Biochemist: The target is a YdhG-like domain-containing protein, and the site lies across several strands and their neighbouring loops. The binder is a nanobody, numbered sequentially along its chain rather than by an antibody scheme.

Target sequence: MENSIINPLQHYYEKQETATRECLLALKSIVLSVDENIVYKRKYQIPFFCYNELNLGFLWVHRKKIIVGFVEDKRFSSFNVERKKHSITTLEVNPLDDIPVDEIKQAFRQLITKYKH

Starting nanobody: EVQLVESGGGLVKPGGSLRLSCAASGFTVSDNPMFWFRQAPGKEREFVSAIMFWGAINYADSVKGRFTISRDNAKNSLYLQMNSLRAEDTAVYYCVTEIDEGGENYEYWGQGTLVTVSS

Computed backbone of the complex, before any changes:
């Protein structure tokens, strides 16, 4: 568990409109609920999730919507540094709509299953 | 061996335009996030724009609509087109990347290029 005196992402959330901020916090909780080994941190200036040392996902605000990124970190099965390190798919969430909780959870579970072997 | 070399800075009148370039070596720009930061005299470094390795683009509110970030993967280069320049855009502009090695991110910063906006 990362032990920070000051939440490094507090400013990222505080600058958002209320609906967007609340949706980000809900999404954070949803992703963290998938596996106790998911670590939440700031990477690339945005909220990021890692599974052990591997990239797992991110939350990115774009034009009043939230892009949930699903990151397959290929370092778990590859050693060639000259090859593409990540494969990424995305899901767009409108903060004013219901969050597709089951779809998001299942996508992250599938990624974590790949990392466990 | 990671190197970022900015160019294209200079003196320009308010309302003018400049295009900054960043030549990258030692890594692939399309596989890593690329950022522009700036630092005005006596101020902290400030985020300007980013293009992520998945293609997502973000701008600071103060530059939206005036600045455009882009990259050329064949030339391994990053660009910042700056239009409608204002005195408050005066700063040293830095090309930055974050490279993930073994689960840890390492920041690499260029030397910077000076942009002065003055009448």
């Amino acid at each position: 568990m990362e032990n920070s005196i000051i939440n490094p992402l507090q400013h990222y959330y505080e600058k958002q409109e209320t609906a967007t901020r609340e949706c980000l916090l809900a999404l954070k909780s949803i992703v963290l609920s998938v596996d106790e080994n998911i670590v939440y941190k700031r990477k690339y200036q945005i909220p990021f999730f890692c599974y052990n040392e591997l990239n797992l996902g991110f939350l990115w605000v774009h034009r009043k919507k939230i892009i949930v990124g699903f990151v397959e970190d290929k370092r778990f099965s590859s050693f060639n540094v000259e090859r593409k390190k990540h494969s990424i798919t995305t899901l767009e969430v409108n903060p004013l709509d219901d969050i597709p909780v089951d779809e998001i959870k299942q996508a992250f579970r599938q990624l974590i299953t790949k990392y466990k072997h | 061996e990671v190197q970022l070399v900015e160019s294209g800075g200079g003196l320009v009148k308010p309302g003018g335009s400049l295009r900054l370039s960043c030549a990258a070596s030692g890594f692939t720009v399309s596989d890593n996030p690329m950022f522009w930061f700036r630092q005005a005299p006596g101020k902290e470094r400030e985020f300007v724009s980013a293009i992520m390795f998945w293609g997502a683009i973000n701008y600071a509110d103060s530059v939206k609509g005036r600045f455009t970030i882009s990259r050329d993967n064949a030339k391994n280069s990053l660009y910042l087109q700056m239009n409608s320049l204002r005195a408050e855009d005066t700063a040293v502009y830095y090309c930055v990347t974050e490279i993930d090695e073994g689960g840890e991110n390492y920041e690499y910063w260029g030397q910077g290029t000076l942009v002065t906006v003055s009448s």

Structural biologist: Every binding verdict here comes from a computed assessment of a predicted structure, and nothing is measured.

Biochemist: The first trial is D100Q. What does it do to binding?

Structural biologist: It greatly weakens predicted binding. Asp100 in CDR3 forms salt bridges with the target's Lys43 and Arg75. Glutamine lacks the negative charge those pairings need, which probably explains the loss, though the variant cannot be placed reliably.

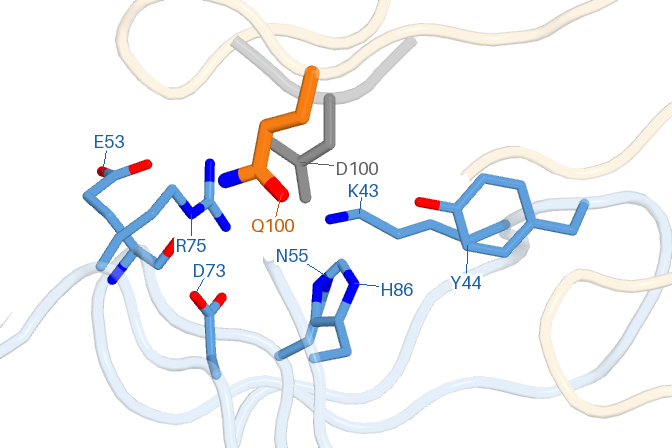
D100Q overlaid on the parent's pose, with the old side chain gray, the new one orange, and target residues including Lys43 and Arg75 blue. Only one of the repeated predictions is pictured each time, with dashes for its possible hydrogen bonds; the discussion ignores those that don't recur across predictions.

Biochemist: Does F53L+D100S+N105G show enhanced affinity over the parent sequence?

Structural biologist: No, predicted affinity is diminished. Phe53 in CDR2 rests against the target's Tyr44, His86 and Ile88, and Asn105 in CDR3 against its Lys43 and Tyr44. Both binder residues shrink while Asp100 loses its charge. The new contacts are uncertain, and no single mutation can be blamed.

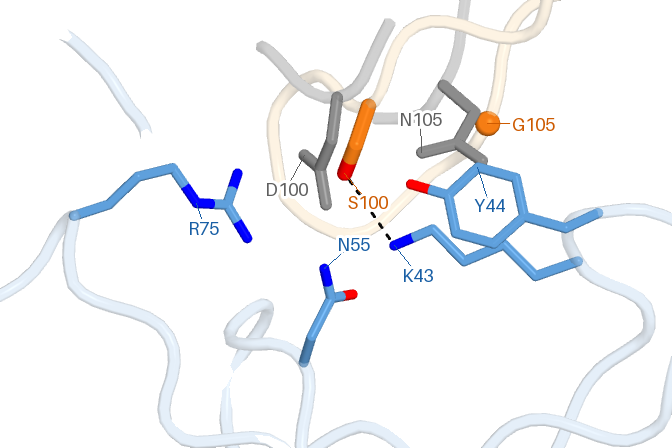
D100S and N105G, with target Lys43, Tyr44 and Arg75.

Biochemist: Is F53Y likely to gain or lose affinity?

Structural biologist: It is predicted to lose affinity. Tyrosine adds a hydroxyl to the ring lying against target Tyr44, His86 and Ile88. That spot may prefer a wholly nonpolar ring, but there is no dependable structure to confirm it.

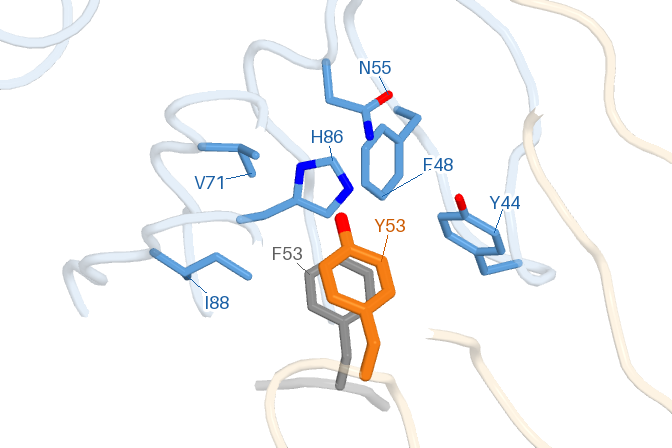
F53Y, with target Tyr44, Phe48, His86 and Ile88.

Biochemist: I need a binder at least as good as the parent sequence. Does W54R clear that bar?

Structural biologist: No, it is predicted to fall far short. Trp54 in CDR2 covers the target's hydrophobic Ile46, Phe58 and Ile88. Arginine's placement is unresolved, but burying a charge there would presumably be costly.

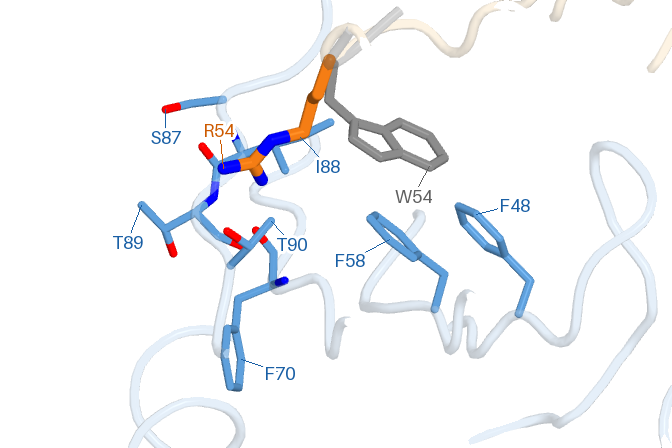
W54R overlaid on the parent's pose, with target Phe48, Phe58 and Ile88.

Biochemist: Can I order P33R without worrying about losing binding?

Structural biologist: No, predicted binding drops sharply. Pro33 in CDR1 sits against target Tyr44. The variant has no convincing fit, perhaps because a long, charged side chain crowds that ring.

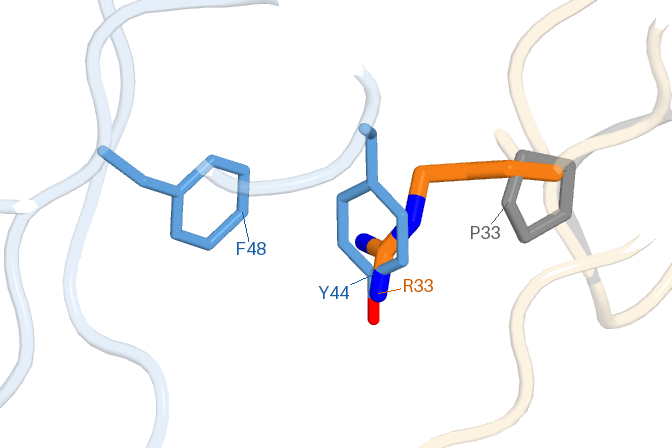
P33R overlaid on the parent's pose, with target Tyr44 and Phe48.

Biochemist: What does N105F do to binding?

Structural biologist: It weakens predicted binding. The binder's Asn105 lies against target Lys43 and Tyr44. Where phenylalanine would settle is unclear, but a bulky nonpolar ring may be a poor neighbour for lysine's charged tip.

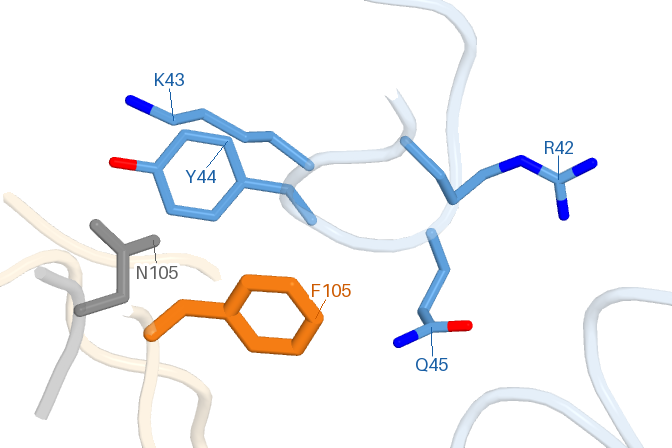
N105F, with target Arg42, Lys43, Tyr44 and Gln45.

Biochemist: Does F35L+W54L+A56M enhance affinity?

Structural biologist: No, computed affinity is diminished. Phe35 in CDR1 contacts target Tyr44 and Gln45, while in CDR2 Trp54 covers the hydrophobic patch and Ala56 meets target Trp60. The leucines give up aromatic surface and methionine adds bulk. Any of these could matter, and no trustworthy arrangement emerges.

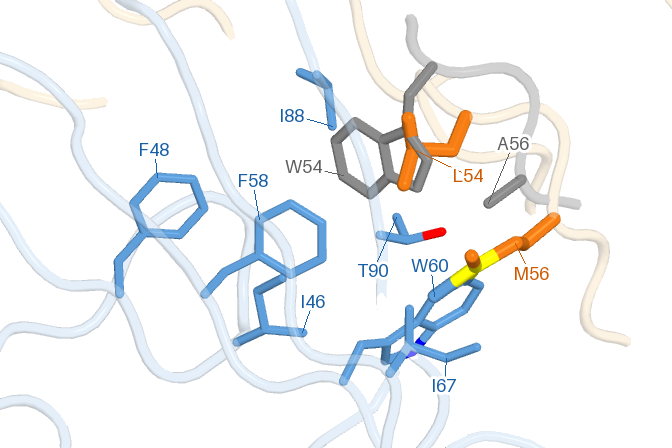
W54L and A56M, with target Ile46, Phe58, Trp60 and Ile88.

Biochemist: Assess whether F53M is likely to gain or lose affinity.

Structural biologist: It is expected to lose affinity. Methionine is hydrophobic but flexible, and its contacts cannot be assigned. Together with F53Y, this suggests that target Tyr44, His86 and Ile88 favor a flat, nonpolar ring.

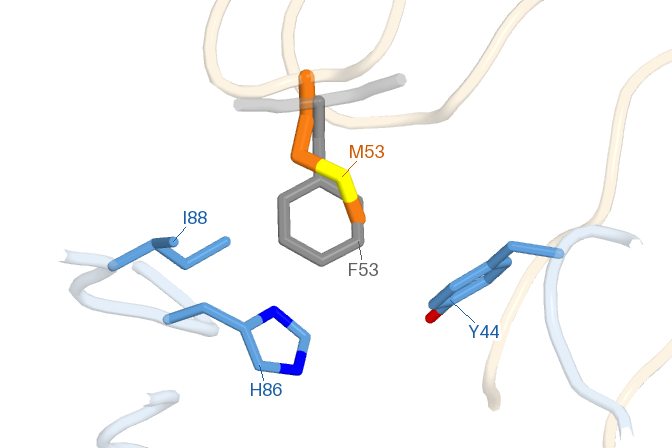
F53M, with target Tyr44, His86 and Ile88.

Biochemist: Is N58D+G103R+N105D at least as good as the parent sequence?

Structural biologist: Yes, it surpasses it in the predictions and becomes the parent sequence. In CDR2, Asn58 only grazes target Trp60, whereas Asp58 rests against it. In CDR3, Arg103 forms a salt bridge with target Glu53, which glycine hardly reaches. Asp105 trades asparagine's contact with target Tyr44 for salt bridges to target Lys41 and Lys43, and the binder's Asp100 also settles against that Lys43. Matching charges plausibly helps, but the trial isolates no single mutation.

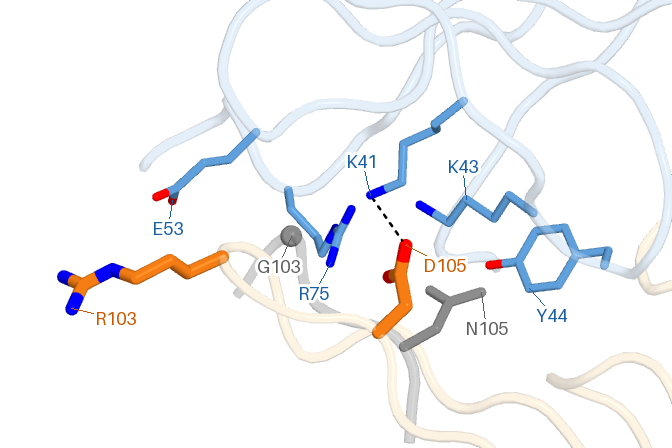
N105D and G103R, with target Lys41, Lys43 and Glu53.

Biochemist: Can I order E98Y without losing binding?

Structural biologist: No, binding is expected to drop. Glu98 in CDR3 touches target Lys43 and Tyr44 and hydrogen-bonds to the latter's backbone. Tyrosine still touches Tyr44 but bonds to target Gln45 instead. The binder's Phe35, framework Phe37 and Arg103 lose their packing against target Tyr44, Gln45 and Glu53 respectively, so the ring seems to disturb the wider fit.

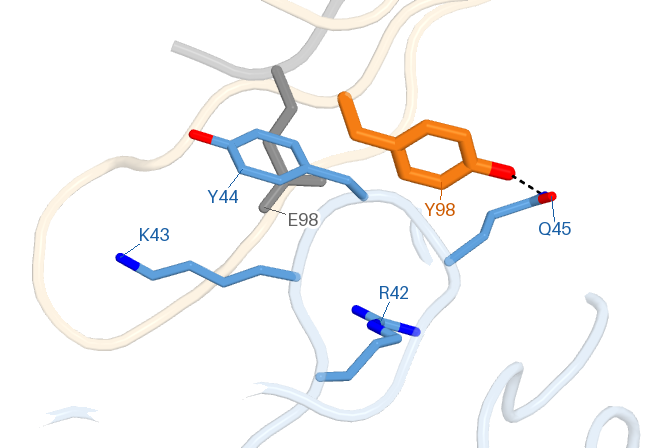
E98Y, with target Lys43, Tyr44 and Gln45.

Biochemist: What does M52F do to binding?

Structural biologist: It strengthens predicted binding and is carried forward. In the parent sequence, Met52 in CDR2 merely brushes target Tyr44 and Ile46. Phenylalanine lies against both Tyr44 and Trp60 of the target, apparently filling the space between those aromatic side chains.

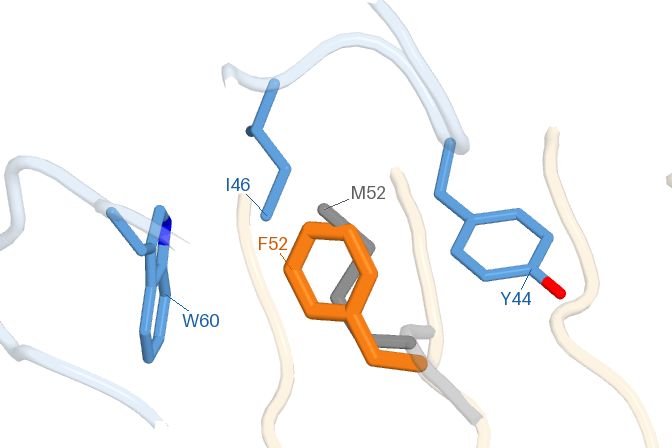
M52F, with target Tyr44, Ile46 and Trp60.

Biochemist: Does P33T show enhanced affinity over the parent sequence?

Structural biologist: Yes, predicted affinity is greatly enhanced, and the mutation is kept. Threonine contacts target Tyr44 as proline does, while the binder's Asp100 gains a backbone hydrogen bond with target Arg75. Replacing rigid proline may let the loops settle, but the contacts don't fully explain so large a gain.

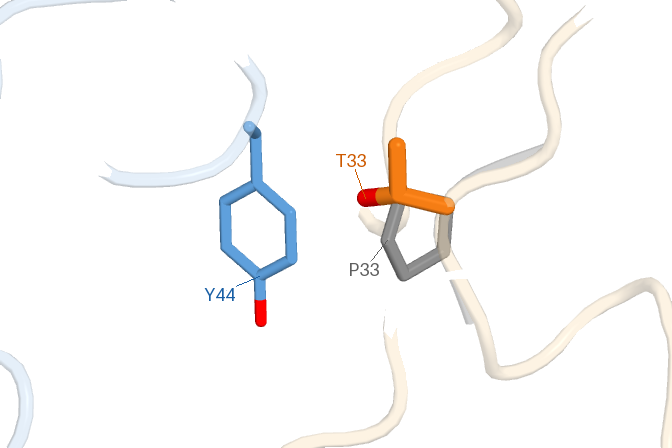
P33T, with target Tyr44.

Biochemist: Is E98L likely to gain or lose affinity?

Structural biologist: It is predicted to lose a great deal. Leucine keeps touching target Tyr44, but its side chain cannot hydrogen-bond to that backbone. The binder's Phe37 also loses target Gln45, and its Trp54 loses target Phe48. Tyrosine and leucine both forfeit the backbone bond, which suggests that it anchors this region.

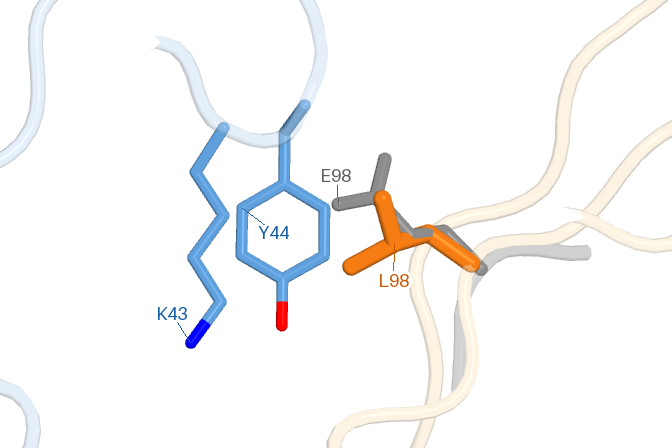
E98L, with target Lys43 and Tyr44.

Biochemist: Does T33I+D100I+G102Q at least match the parent sequence?

Structural biologist: No, the prediction puts it far short, with no reliable binding geometry. Isoleucine cannot reproduce the binder's Asp100 salt bridges to target Lys43 and Arg75, or its hydrogen bond to target Asn55. That echoes D100Q, but the other mutations may contribute by adding bulk: Thr33 adjoins target Tyr44, and Gly102 in CDR3 skims target Glu53 and Arg75.

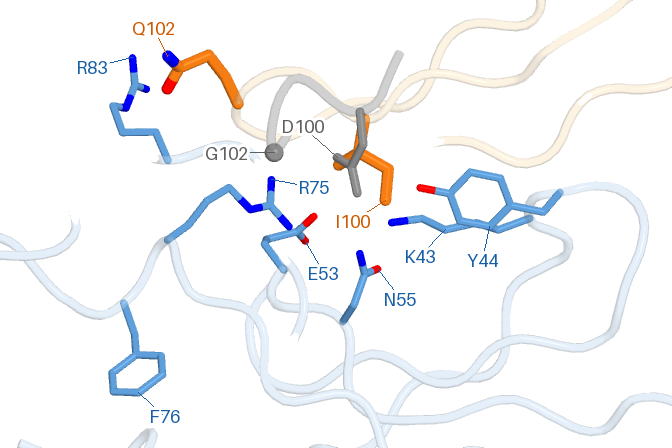
D100I and G102Q, with target Lys43, Glu53, Asn55 and Arg75.

Biochemist: Can I order W54P+E98F+R103P and expect to keep binding?

Structural biologist: No, modelled binding drops steeply. The binder gives up tryptophan's cover of target Ile46, Phe48, Phe58 and Ile88, glutamate's bond to target Tyr44, and arginine's contact with target Glu53. The prolines may also distort the loops. The resulting complex is uncertain, and these effects cannot be separated.

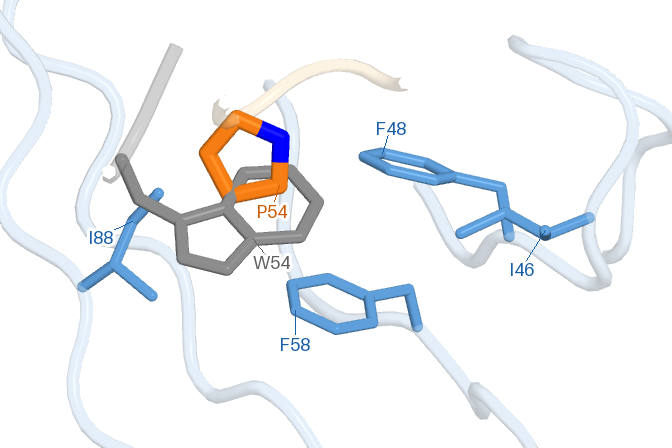
W54P, with target Ile46, Phe48, Phe58 and Ile88.

Biochemist: What does T33P+I57T+R103G do to binding?

Structural biologist: It greatly weakens predicted binding. Proline still meets target Tyr44, and CDR2 position 57 stays at the fringe of target Trp60 and His62, but glycine scarcely reaches target Glu53. The binder's Phe53 loses target Phe48, and its Asp100 loses hydrogen bonds to target Asn55 and Arg75. Undoing P33T is a plausible cause, though this trial doesn't isolate it.

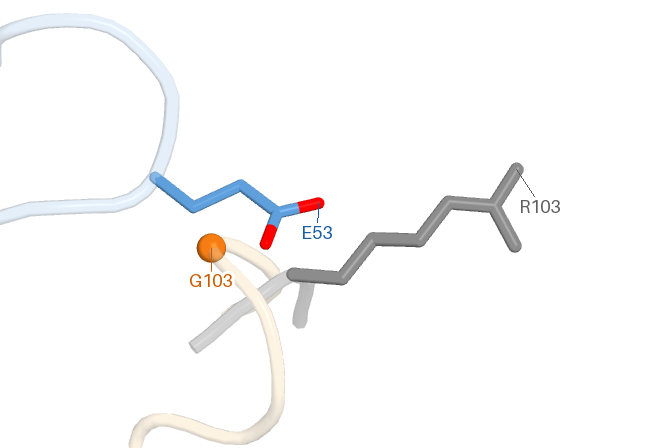
R103G, with target Glu53.

Biochemist: Does F52I enhance affinity over the parent sequence?

Structural biologist: No, computed affinity is much diminished. Isoleucine retains phenylalanine's contact with target Tyr44 but not with Trp60, and the binder's Asp58 loses its hydrogen bond to that tryptophan. Like methionine, isoleucine seems unable to span the gap as a ring does.

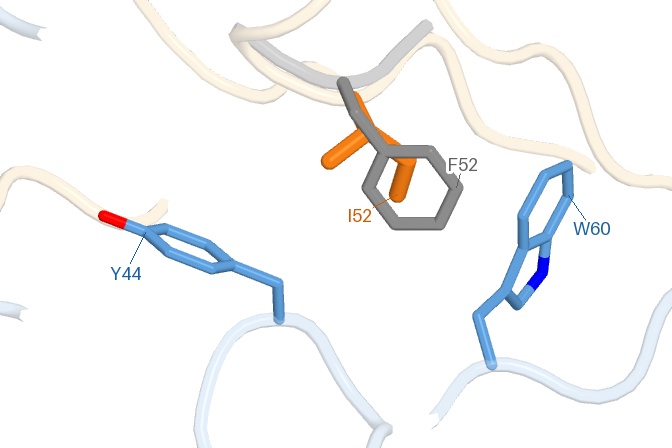
F52I, with target Tyr44 and Trp60.

Biochemist: Which design comes out best overall?

Structural biologist: The one carrying P33T+M52F+N58D+G103R+N105D. It is predicted to bind far better than the starting nanobody, with a confidently modelled interface.

Final sequence: EVQLVESGGGLVKPGGSLRLSCAASGFTVSDNTMFWFRQAPGKEREFVSAIFFWGAIDYADSVKGRFTISRDNAKNSLYLQMNSLRAEDTAVYYCVTEIDEGREDYEYWGQGTLVTVSS

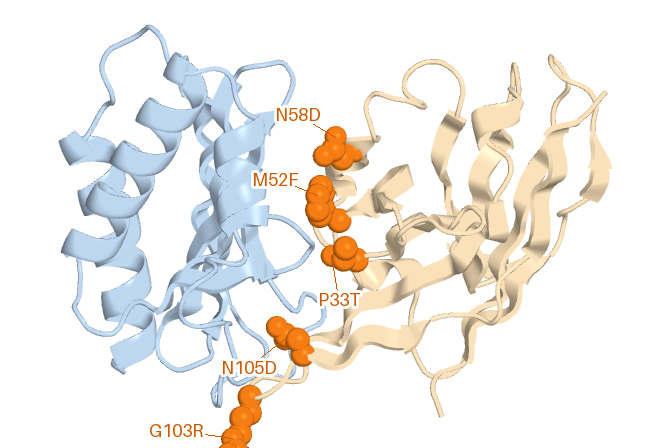
The final complex, with the target pale blue, the binder pale orange, and side chains that differ from the start as orange spheres.

Biochemist: So what does this target want from a binder?

Structural biologist: The predictions favor an aromatic CDR2, with Phe52 spanning target Tyr44 and Trp60, and Phe53 and Trp54 covering the hydrophobic surface around target Phe48 and Ile88. Around target Tyr44, they favor the binder's small Thr33, beside its Phe35, and a Glu98 that can hydrogen-bond to the target backbone.

They also favor matched charges in CDR3: Asp100 facing target Lys43 and Arg75, and Asp105 facing target Lys41 and Lys43. The binder's Asp105, Arg103 and Asp58 are supported only as a group.

On the binder, they argue against neutralizing Asp100, replacing Glu98 with a hydrophobic or aromatic residue, putting arginine at 33 or 54, or placing phenylalanine at 105. The CDR2 rings are best kept as they are, since even an added hydroxyl at position 53 lowers predicted affinity.